A tryptophan, set beside a tyrosine on a helix, was the most distinctive residue of the binding site on the target, a CdiI immunity protein domain-containing protein from Burkholderiaceae. Acidic side chains and a small glycine and valine patch shared the site with this aromatic pair.

The target sequence was: MDENPLYPELNQLFGVYLNEDCSYWGSTIEAIVSCYKKDSSRESVKNILVEIEHFEKEHAGNLDEAFEQAYGSQFGPELWGYTTTSFLDELRRILKIRSE

The starting design was a 70-residue minibinder: SEEEEEEIEEEVEEIEEEVEEGDDKQTVIKKITNLIYIIQNILRKAGSGNSKRLTRLKEKLKKLLRRLRQ

Backbone model:
């Protein structure tokens, strides 16, 4: 995976959690992303939400291609029953849940 | 490389000590996740990901992380 300096938290999410080892963290997207949240500071969670919005805006019009190019080697949303858009919406929903 | 794997193993040993000593939990968690990230990238670049040493070190880091989450 090529590191993108604009998206350090997304790089972390896919590089550590949402990849070929994901079953170690959980069996659902929500369970896996919850592990990322537990391991991350409140600032990191705030930052990844900003990164998601930036990614969507930067690639409006070619979101599927851009997502596959950036993270497709680690994660395929369609294998989990998501489109790129529905996955990012779900990710944002999970990250906004107050767990403290 | 073998040299790179030794450096990673030394960092894991240092992290184990930091966990036992009760160092700042958030700092240690970040070190663990960064090192897992590095290991995953090495295994991906190597293709089949056949380094048993790096795989073992990754699993150890995951166990330390679970311990710190308590």
């Amino acid at each position: 995976m090529d590191e993108n300096p604009l998206y350090p938290e997304l790089n972390q999410l896919f590089g550590v959690y949402l990849n070929e080892d994901c079953s170690y963290w959980g069996s659902t997207i929500e369970a896996i992303v919850s592990c990322y949240k537990k391991d991350s500071s409140r600032e990191s969670v705030k930052n990844i939400l900003v990164e998601i919005e930036h990614f969507e805006k930067e690639h409006a019009g070619n979101l599927d291609e851009a997502f596959e190019q950036a993270y497709g080697s680690q994660f395929g949303p369609e294998l989990w029953g998501y489109t790129t858009t529905s996955f990012l919406d779900e990710l944002r929903r999970i990250l906004k849940i107050r767990s403290e | 490389s073998e040299e790179e794997e030794e450096e990673i193993e030394e960092e894991v040993e240092e992290i184990e000590e930091e966990v036992e000593e009760g160092d700042d939990k958030q700092t240690v968690i970040k070190k663990i996740t960064n090192l897992i990230y590095i290991i995953q990238n090495i295994l991906r670049k190597a293709g089949s990901g056949n380094s048993k040493r790096l795989t073992r070190l990754k699993e150890k880091l995951k166990k330390l992380l679970r311990r710190l989450r308590q």

All structures were computed, and every effect on binding reflects a calculated assessment of the interface rather than an experiment.

Initially, binder helix 2 lay along target residues N11, Q12, G15 and V16, while helix 3 met the target's aromatic Y24 and W25 and formed salt bridges with its D21 and D39. Each variant was made from, and compared with, the best design up to that point, termed the working design.

## Variant 1: N50->P

The loop mutation N50->P left the ranking essentially unchanged and was not kept. Neither residue made a lasting contact with the target, and the binder loop appeared to tolerate the more restricted backbone of proline.

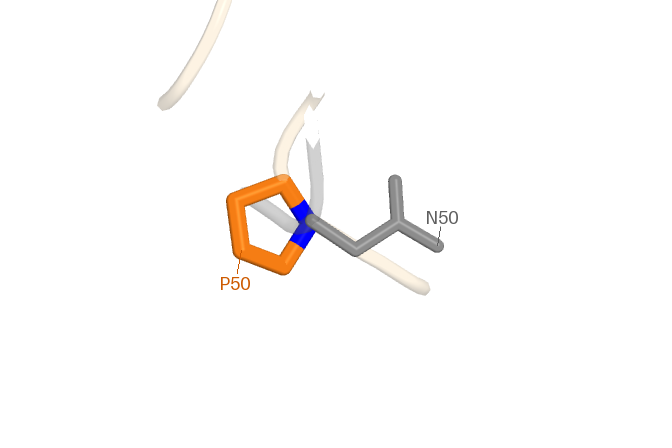
N50->P is shown with the old side chain in gray and the new in orange; target residues, blue in other close-ups, are too distant to be drawn. The close-ups each come from a single predicted structure, whose polar contacts are dashed; the description keeps to bonds found in a majority of the models.

## Variant 2: Q40->N

With Q40->N in helix 2, the modelled interface improved. Glutamine had hydrogen-bonded to target E20, whereas asparagine, shorter by one methylene, bonded to the backbone of target G15. A shorter amide paired with a relatively fixed backbone may cost less to order, which could have offset the loss of a backbone hydrogen bond between binder T33 and target Q12. This variant became the working design.

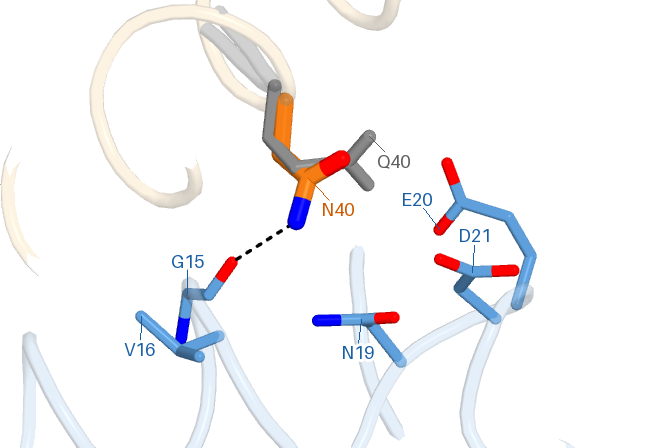
Q40->N is shown with target G15, V16, N19, E20 and D21.

## Variant 3: R66->K

Predicted affinity was about the same after R66->K in helix 3. Arginine had rested against target Y24, which lysine only grazed, suggesting that this packing contributed little here. Arginine was retained.

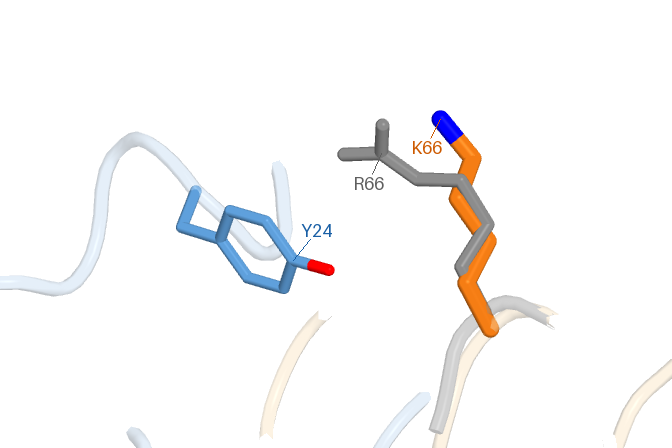
R66->K is shown beside target Y24.

## Variant 4: N41->S

N41->S, in helix 2, ranked level with the working design and was set aside. Asparagine had made only glancing contact with target E3, and the smaller serine had no consistent partner, so there was apparently little to lose.

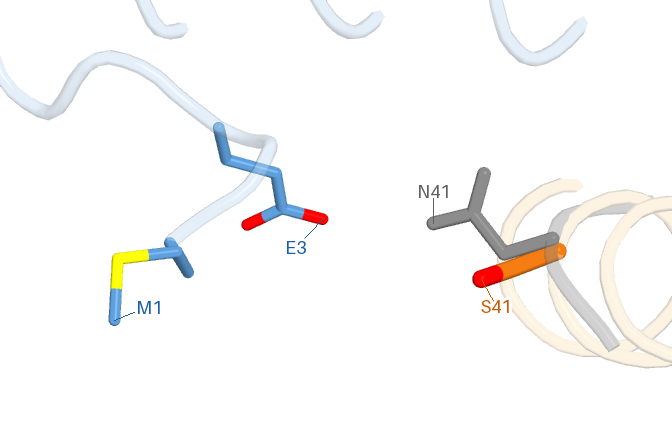
N41->S is shown with target M1 and E3.

## Variant 5: T33->K

The helix 2 variant T33->K outperformed the working design in silico and replaced it. Threonine had hydrogen-bonded to target Q12 and lain against D39; the longer lysine instead reached target S40 with a hydrogen bond. Binder N34 took over the bond to Q12, and binder R66 gained one to the backbone of target Y24. Meanwhile, binder Y37 lost contact with target V16, and binder K62 lost its backbone bond to Y24. A flexible, positive side chain plausibly suited this acidic neighbourhood, although the gain could have come from the wider rearrangement.

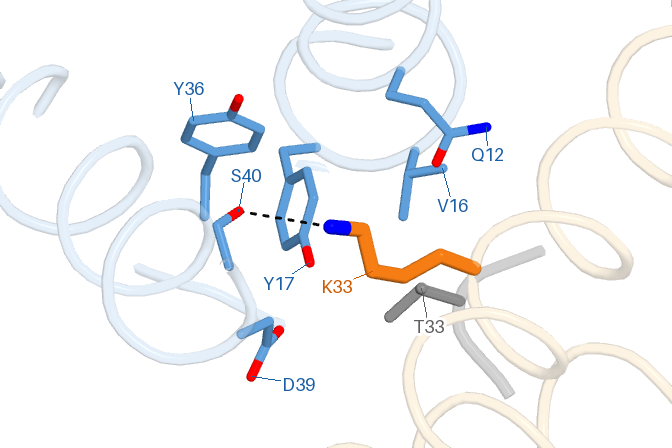
T33->K is shown among target Q12, V16, Y17, Y36, D39 and S40.

## Variant 6: Y37->I

Y37->I in helix 2 made no appreciable difference to predicted affinity. Tyrosine had covered target N11 and G15, while isoleucine met Q12, G15 and V16. Binder K33 gained a hydrogen bond to target Q12 and contact with V16 and Y17, as binder N34 lost its bond to Q12. These exchanges seemed to balance, implying that an aromatic ring was dispensable here. The working design kept Y37.

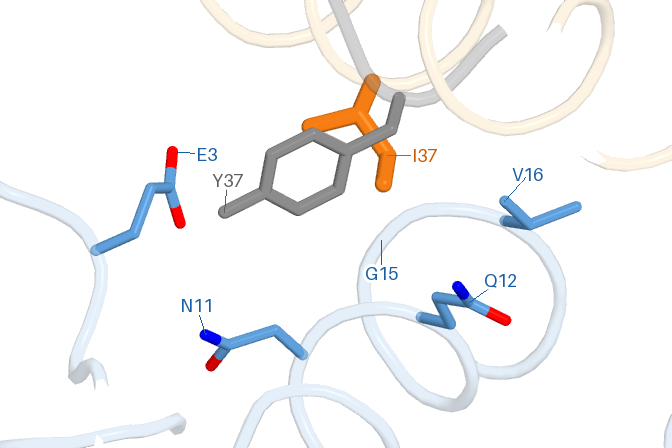
Y37->I is shown with target E3, N11, Q12, G15 and V16.

## Variant 7: L65->F

The modelled interface deteriorated sharply with L65->F in helix 3. Leucine had nestled against target W25 and D39, but the variant could not be placed reliably on the target, leaving its contacts unknown. The larger, rigid ring probably did not fit the space beside the tryptophan, and leucine stayed.

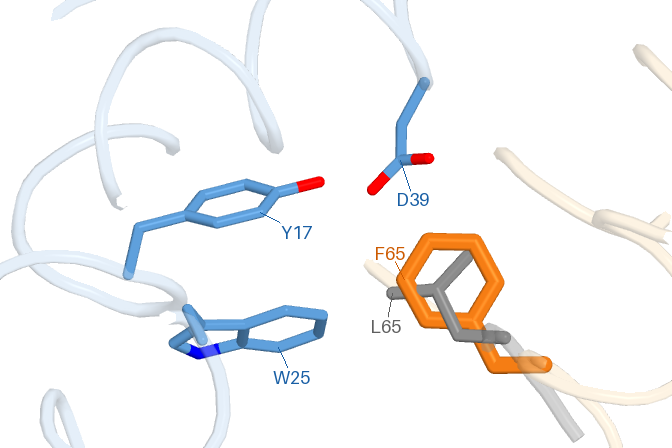
L65->F is shown with target Y17, W25 and D39.

## Variant 8: K58->Y

K58->Y, also in helix 3, ranked far lower and was discarded. Lysine had formed a salt bridge with target D21, which a neutral tyrosine could not reproduce. No dependable binding arrangement emerged, so lost charge pairing and added bulk both remained possible causes.

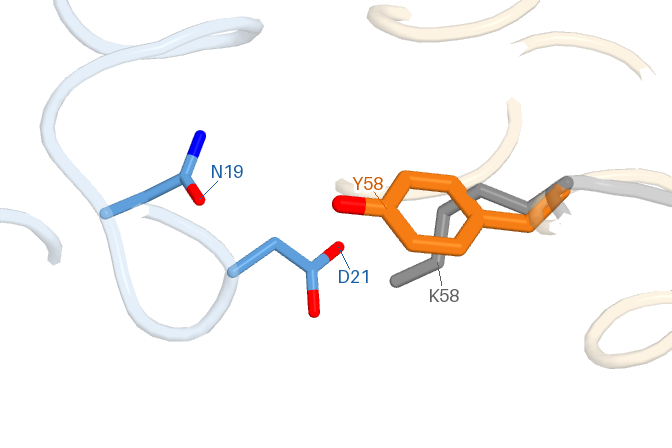
K58->Y is shown with target N19 and D21, with the variant laid onto the earlier design's pose.

## Variant 9: K62->M

Predicted affinity was higher with K62->M in helix 3, and the mutation was carried forward. Lysine had paired with target D21 while lying against Y24 and W25. Methionine gave up the salt bridge but stayed in contact with the same residues, and its pliable, nonpolar thioether probably suited the aromatic rings better. Nearby, binder K63 gained a backbone hydrogen bond to target Y24, and the bond from binder R66 moved from the backbone of Y24 to its side chain.

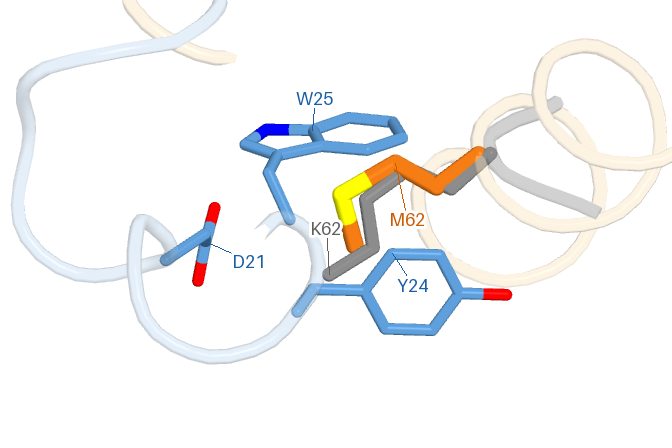
K62->M is shown against target D21, Y24 and W25.

## Variant 10: N34->Q/N40->L/M62->W/K63->R

The combination N34->Q/N40->L/M62->W/K63->R, spanning helices 2 and 3, underperformed severely in silico and was dropped. Previously, binder N34 had bonded to target Q12, N40 to the target's G15 backbone, and K63 through its backbone to target Y24, while binder M62 lay against target D21, Y24 and W25. The variant yielded no trustworthy placement. Leucine lacked the amide of N40, and tryptophan may have crowded the aromatic pair, but the loss could not be assigned to any single mutation.

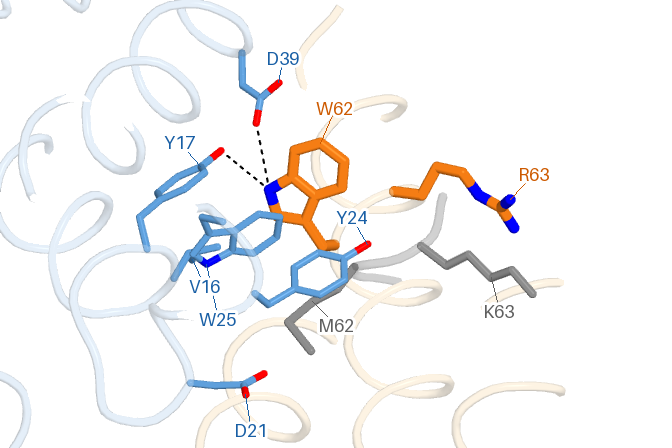
M62->W/K63->R is shown with target V16, Y17, D21, Y24, W25 and D39.

## Variant 11: K33->H

After K33->H in helix 2, predicted affinity was much lower, so lysine remained. Histidine exchanged the bond to target S40 for hydrogen bonds to Q12 and Y17 and close contact with Q12, V16 and Y17. Elsewhere, binder Y37 lost its bond to target E3, binder L65 lost contact with target D39, and the bond from binder R66 returned to the backbone of target Y24. The new local contacts did not explain the decline; accommodating a rigid, mostly neutral ring may have unsettled the rest of the interface.

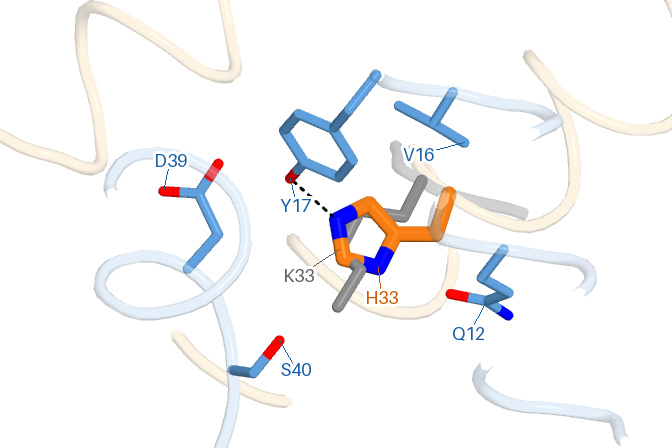
K33->H is shown among target Q12, V16, Y17, D39 and S40.

## Variant 12: T55->L

The ranking held steady with T55->L in helix 3, which was not adopted. Neither side chain engaged the target consistently. Binder Y37 lost its hydrogen bond and packing with target E3, suggesting that these mattered little.

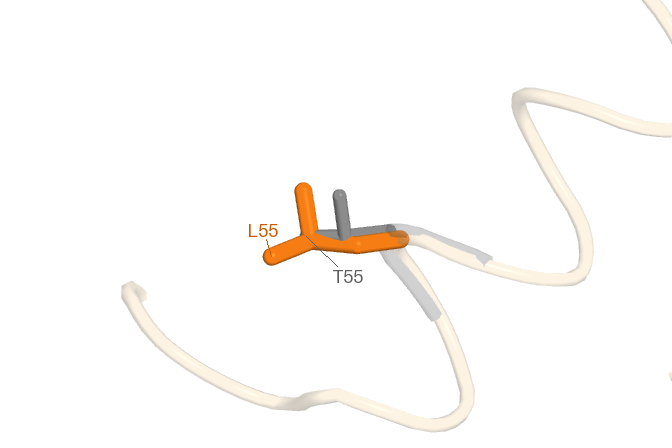
T55->L is shown with no target residue near enough to draw.

## Variant 13: R66->K

R66->K, now tested alongside M62 in helix 3, performed on a par with the working design in silico. Lysine preserved the packing against target Y24 but lacked arginine's hydrogen bond to it, which therefore appeared dispensable. R66 stayed.

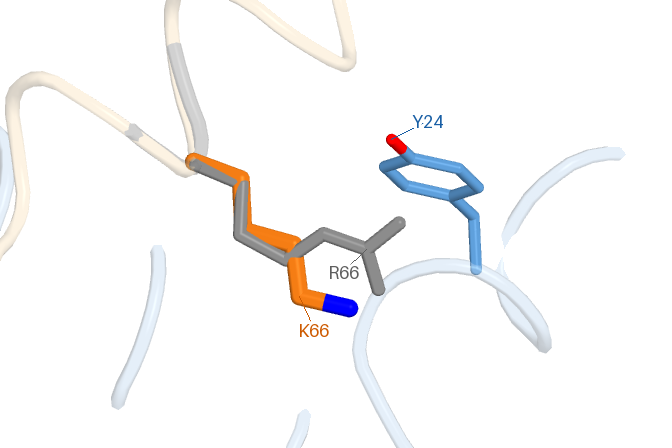
R66->K is shown next to target Y24.

## Variant 14: G49->P

The modelled interface neither improved nor deteriorated with G49->P. This loop position had no stable target contact as either flexible glycine or constrained proline, and the mutation was not carried forward.

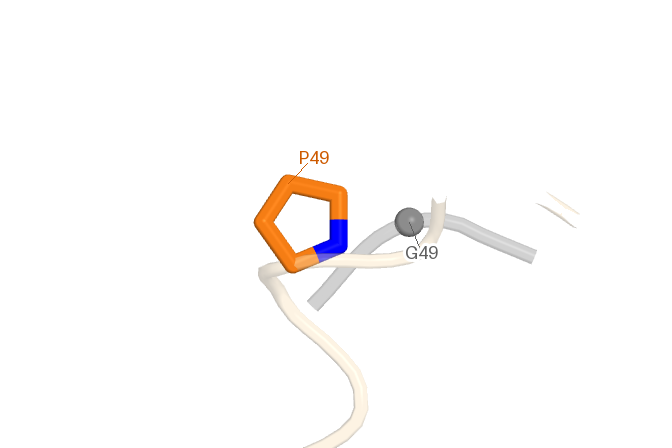
G49->P is shown with no target residue within drawing range.

## Variant 15: K30->N/I38->T/A46->S/G47->K

K30->N/I38->T/A46->S/G47->K ranked higher and became the working design. Positions 30 and 38 lay in helix 2, and 46 and 47 in a loop; none held a persistent target contact before or after. Binder Q26, however, gained a hydrogen bond to the backbone of target D39. A subtle shift in the seating of helix 2 was one possible explanation, but the contacts did not reveal which mutations were responsible.

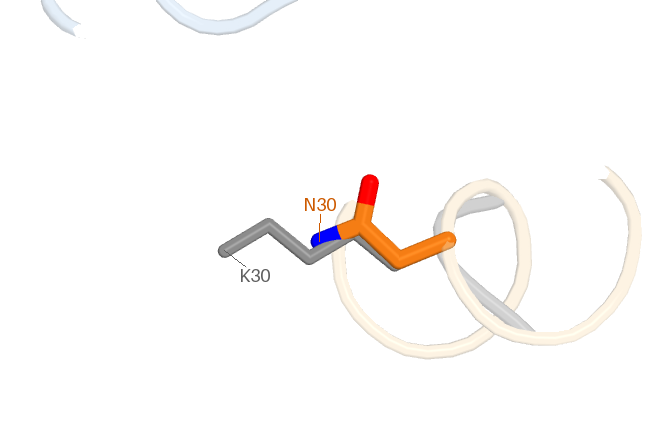
K30->N is shown with no target residue close enough to appear.

## Variant 16: R66->K

In this new background, R66->K left predicted affinity much as it was. The hydrogen bond from this helix 3 position to target Y24 again disappeared while the packing survived, consistent with either long, basic side chain sufficing. Arginine was kept.

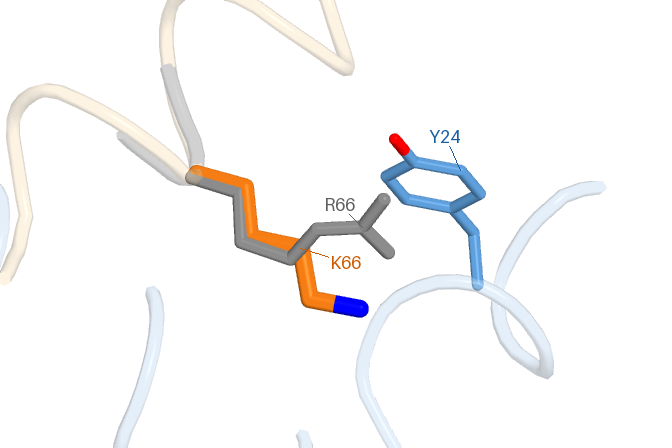
R66->K is shown together with target Y24.

## Variant 17: V28->T

V28->T in helix 2 produced no clear change in rank and was left out. Threonine introduced a hydroxyl in a side chain of similar shape, at a position where neither residue maintained contact with the target.

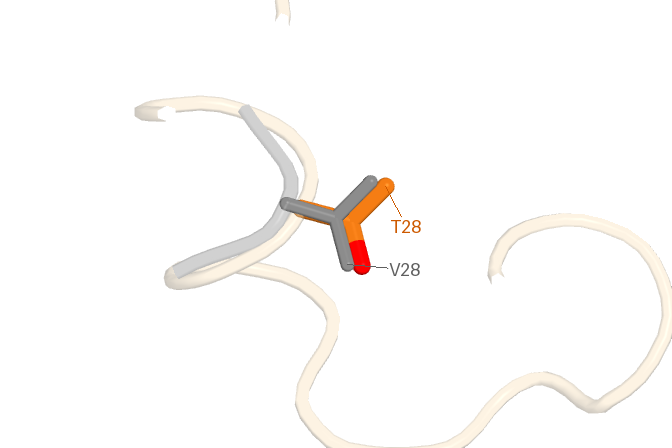
V28->T is shown without target residues, none being close enough.

## Variant 18: E18->M

The helix 1 variant E18->M roughly matched the working design in silico and was not retained. Neither residue had a regular partner on the target, and removing a negative charge here brought no evident benefit despite the acidic site.

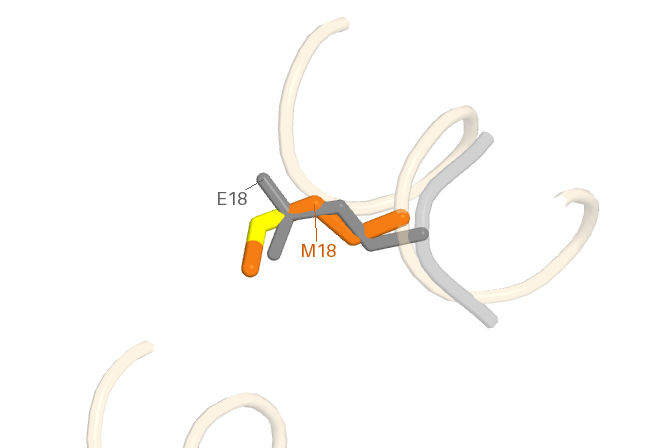
E18->M is shown with the target too far away to be drawn.

## The resulting design and the preferences of the site

The best design overall was variant 15, carrying K30->N/T33->K/I38->T/Q40->N/A46->S/G47->K/K62->M. It ranked far higher than the starting design, and its interface was predicted with confidence.

Its sequence was: SEEEEEEIEEEVEEIEEEVEEGDDKQTVINKIKNLIYTINNILRKSKSGNSKRLTRLKEKLMKLLRRLRQ

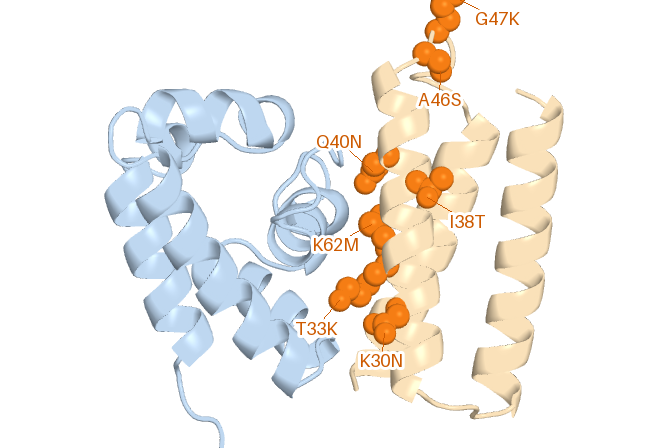
The final complex is shown with the target in pale blue, the binder in pale orange and the side chains that differ from the start as orange spheres.

On helix 3, the predictions favored nonpolar side chains of moderate size against the target's aromatic pair, flanked by positive charges. Binder M62 covered target Y24 and W25, and binder L65 fitted against W25 and D39. At one end binder K58 paired with target D21; at the other, binder R69 paired with target D39 while lying along W25, C35 and K38, although this arginine was never varied. Position 66 accepted either arginine or lysine beside target Y24.

On helix 2, the predictions favored a short amide at position 40, bonded to the target's G15 backbone, and lysine over threonine or histidine at 33, although its bond to target S40 was not among the final contacts. Binder Q26 and N34 supplied hydrogen bonds to the target's D39 backbone and Q12, respectively. Packing came from binder I29 against target D39, I36 against target V16, and Y37 against target N11 and G15, with isoleucine an acceptable alternative at 37.

The changes to avoid, according to the predictions, were rings in place of K33, K58 or L65, and the joint replacement tested at positions 34, 40, 62 and 63. Single mutations away from the interface were neutral, yet one group of them raised predicted affinity, so positions without direct contacts could not be dismissed.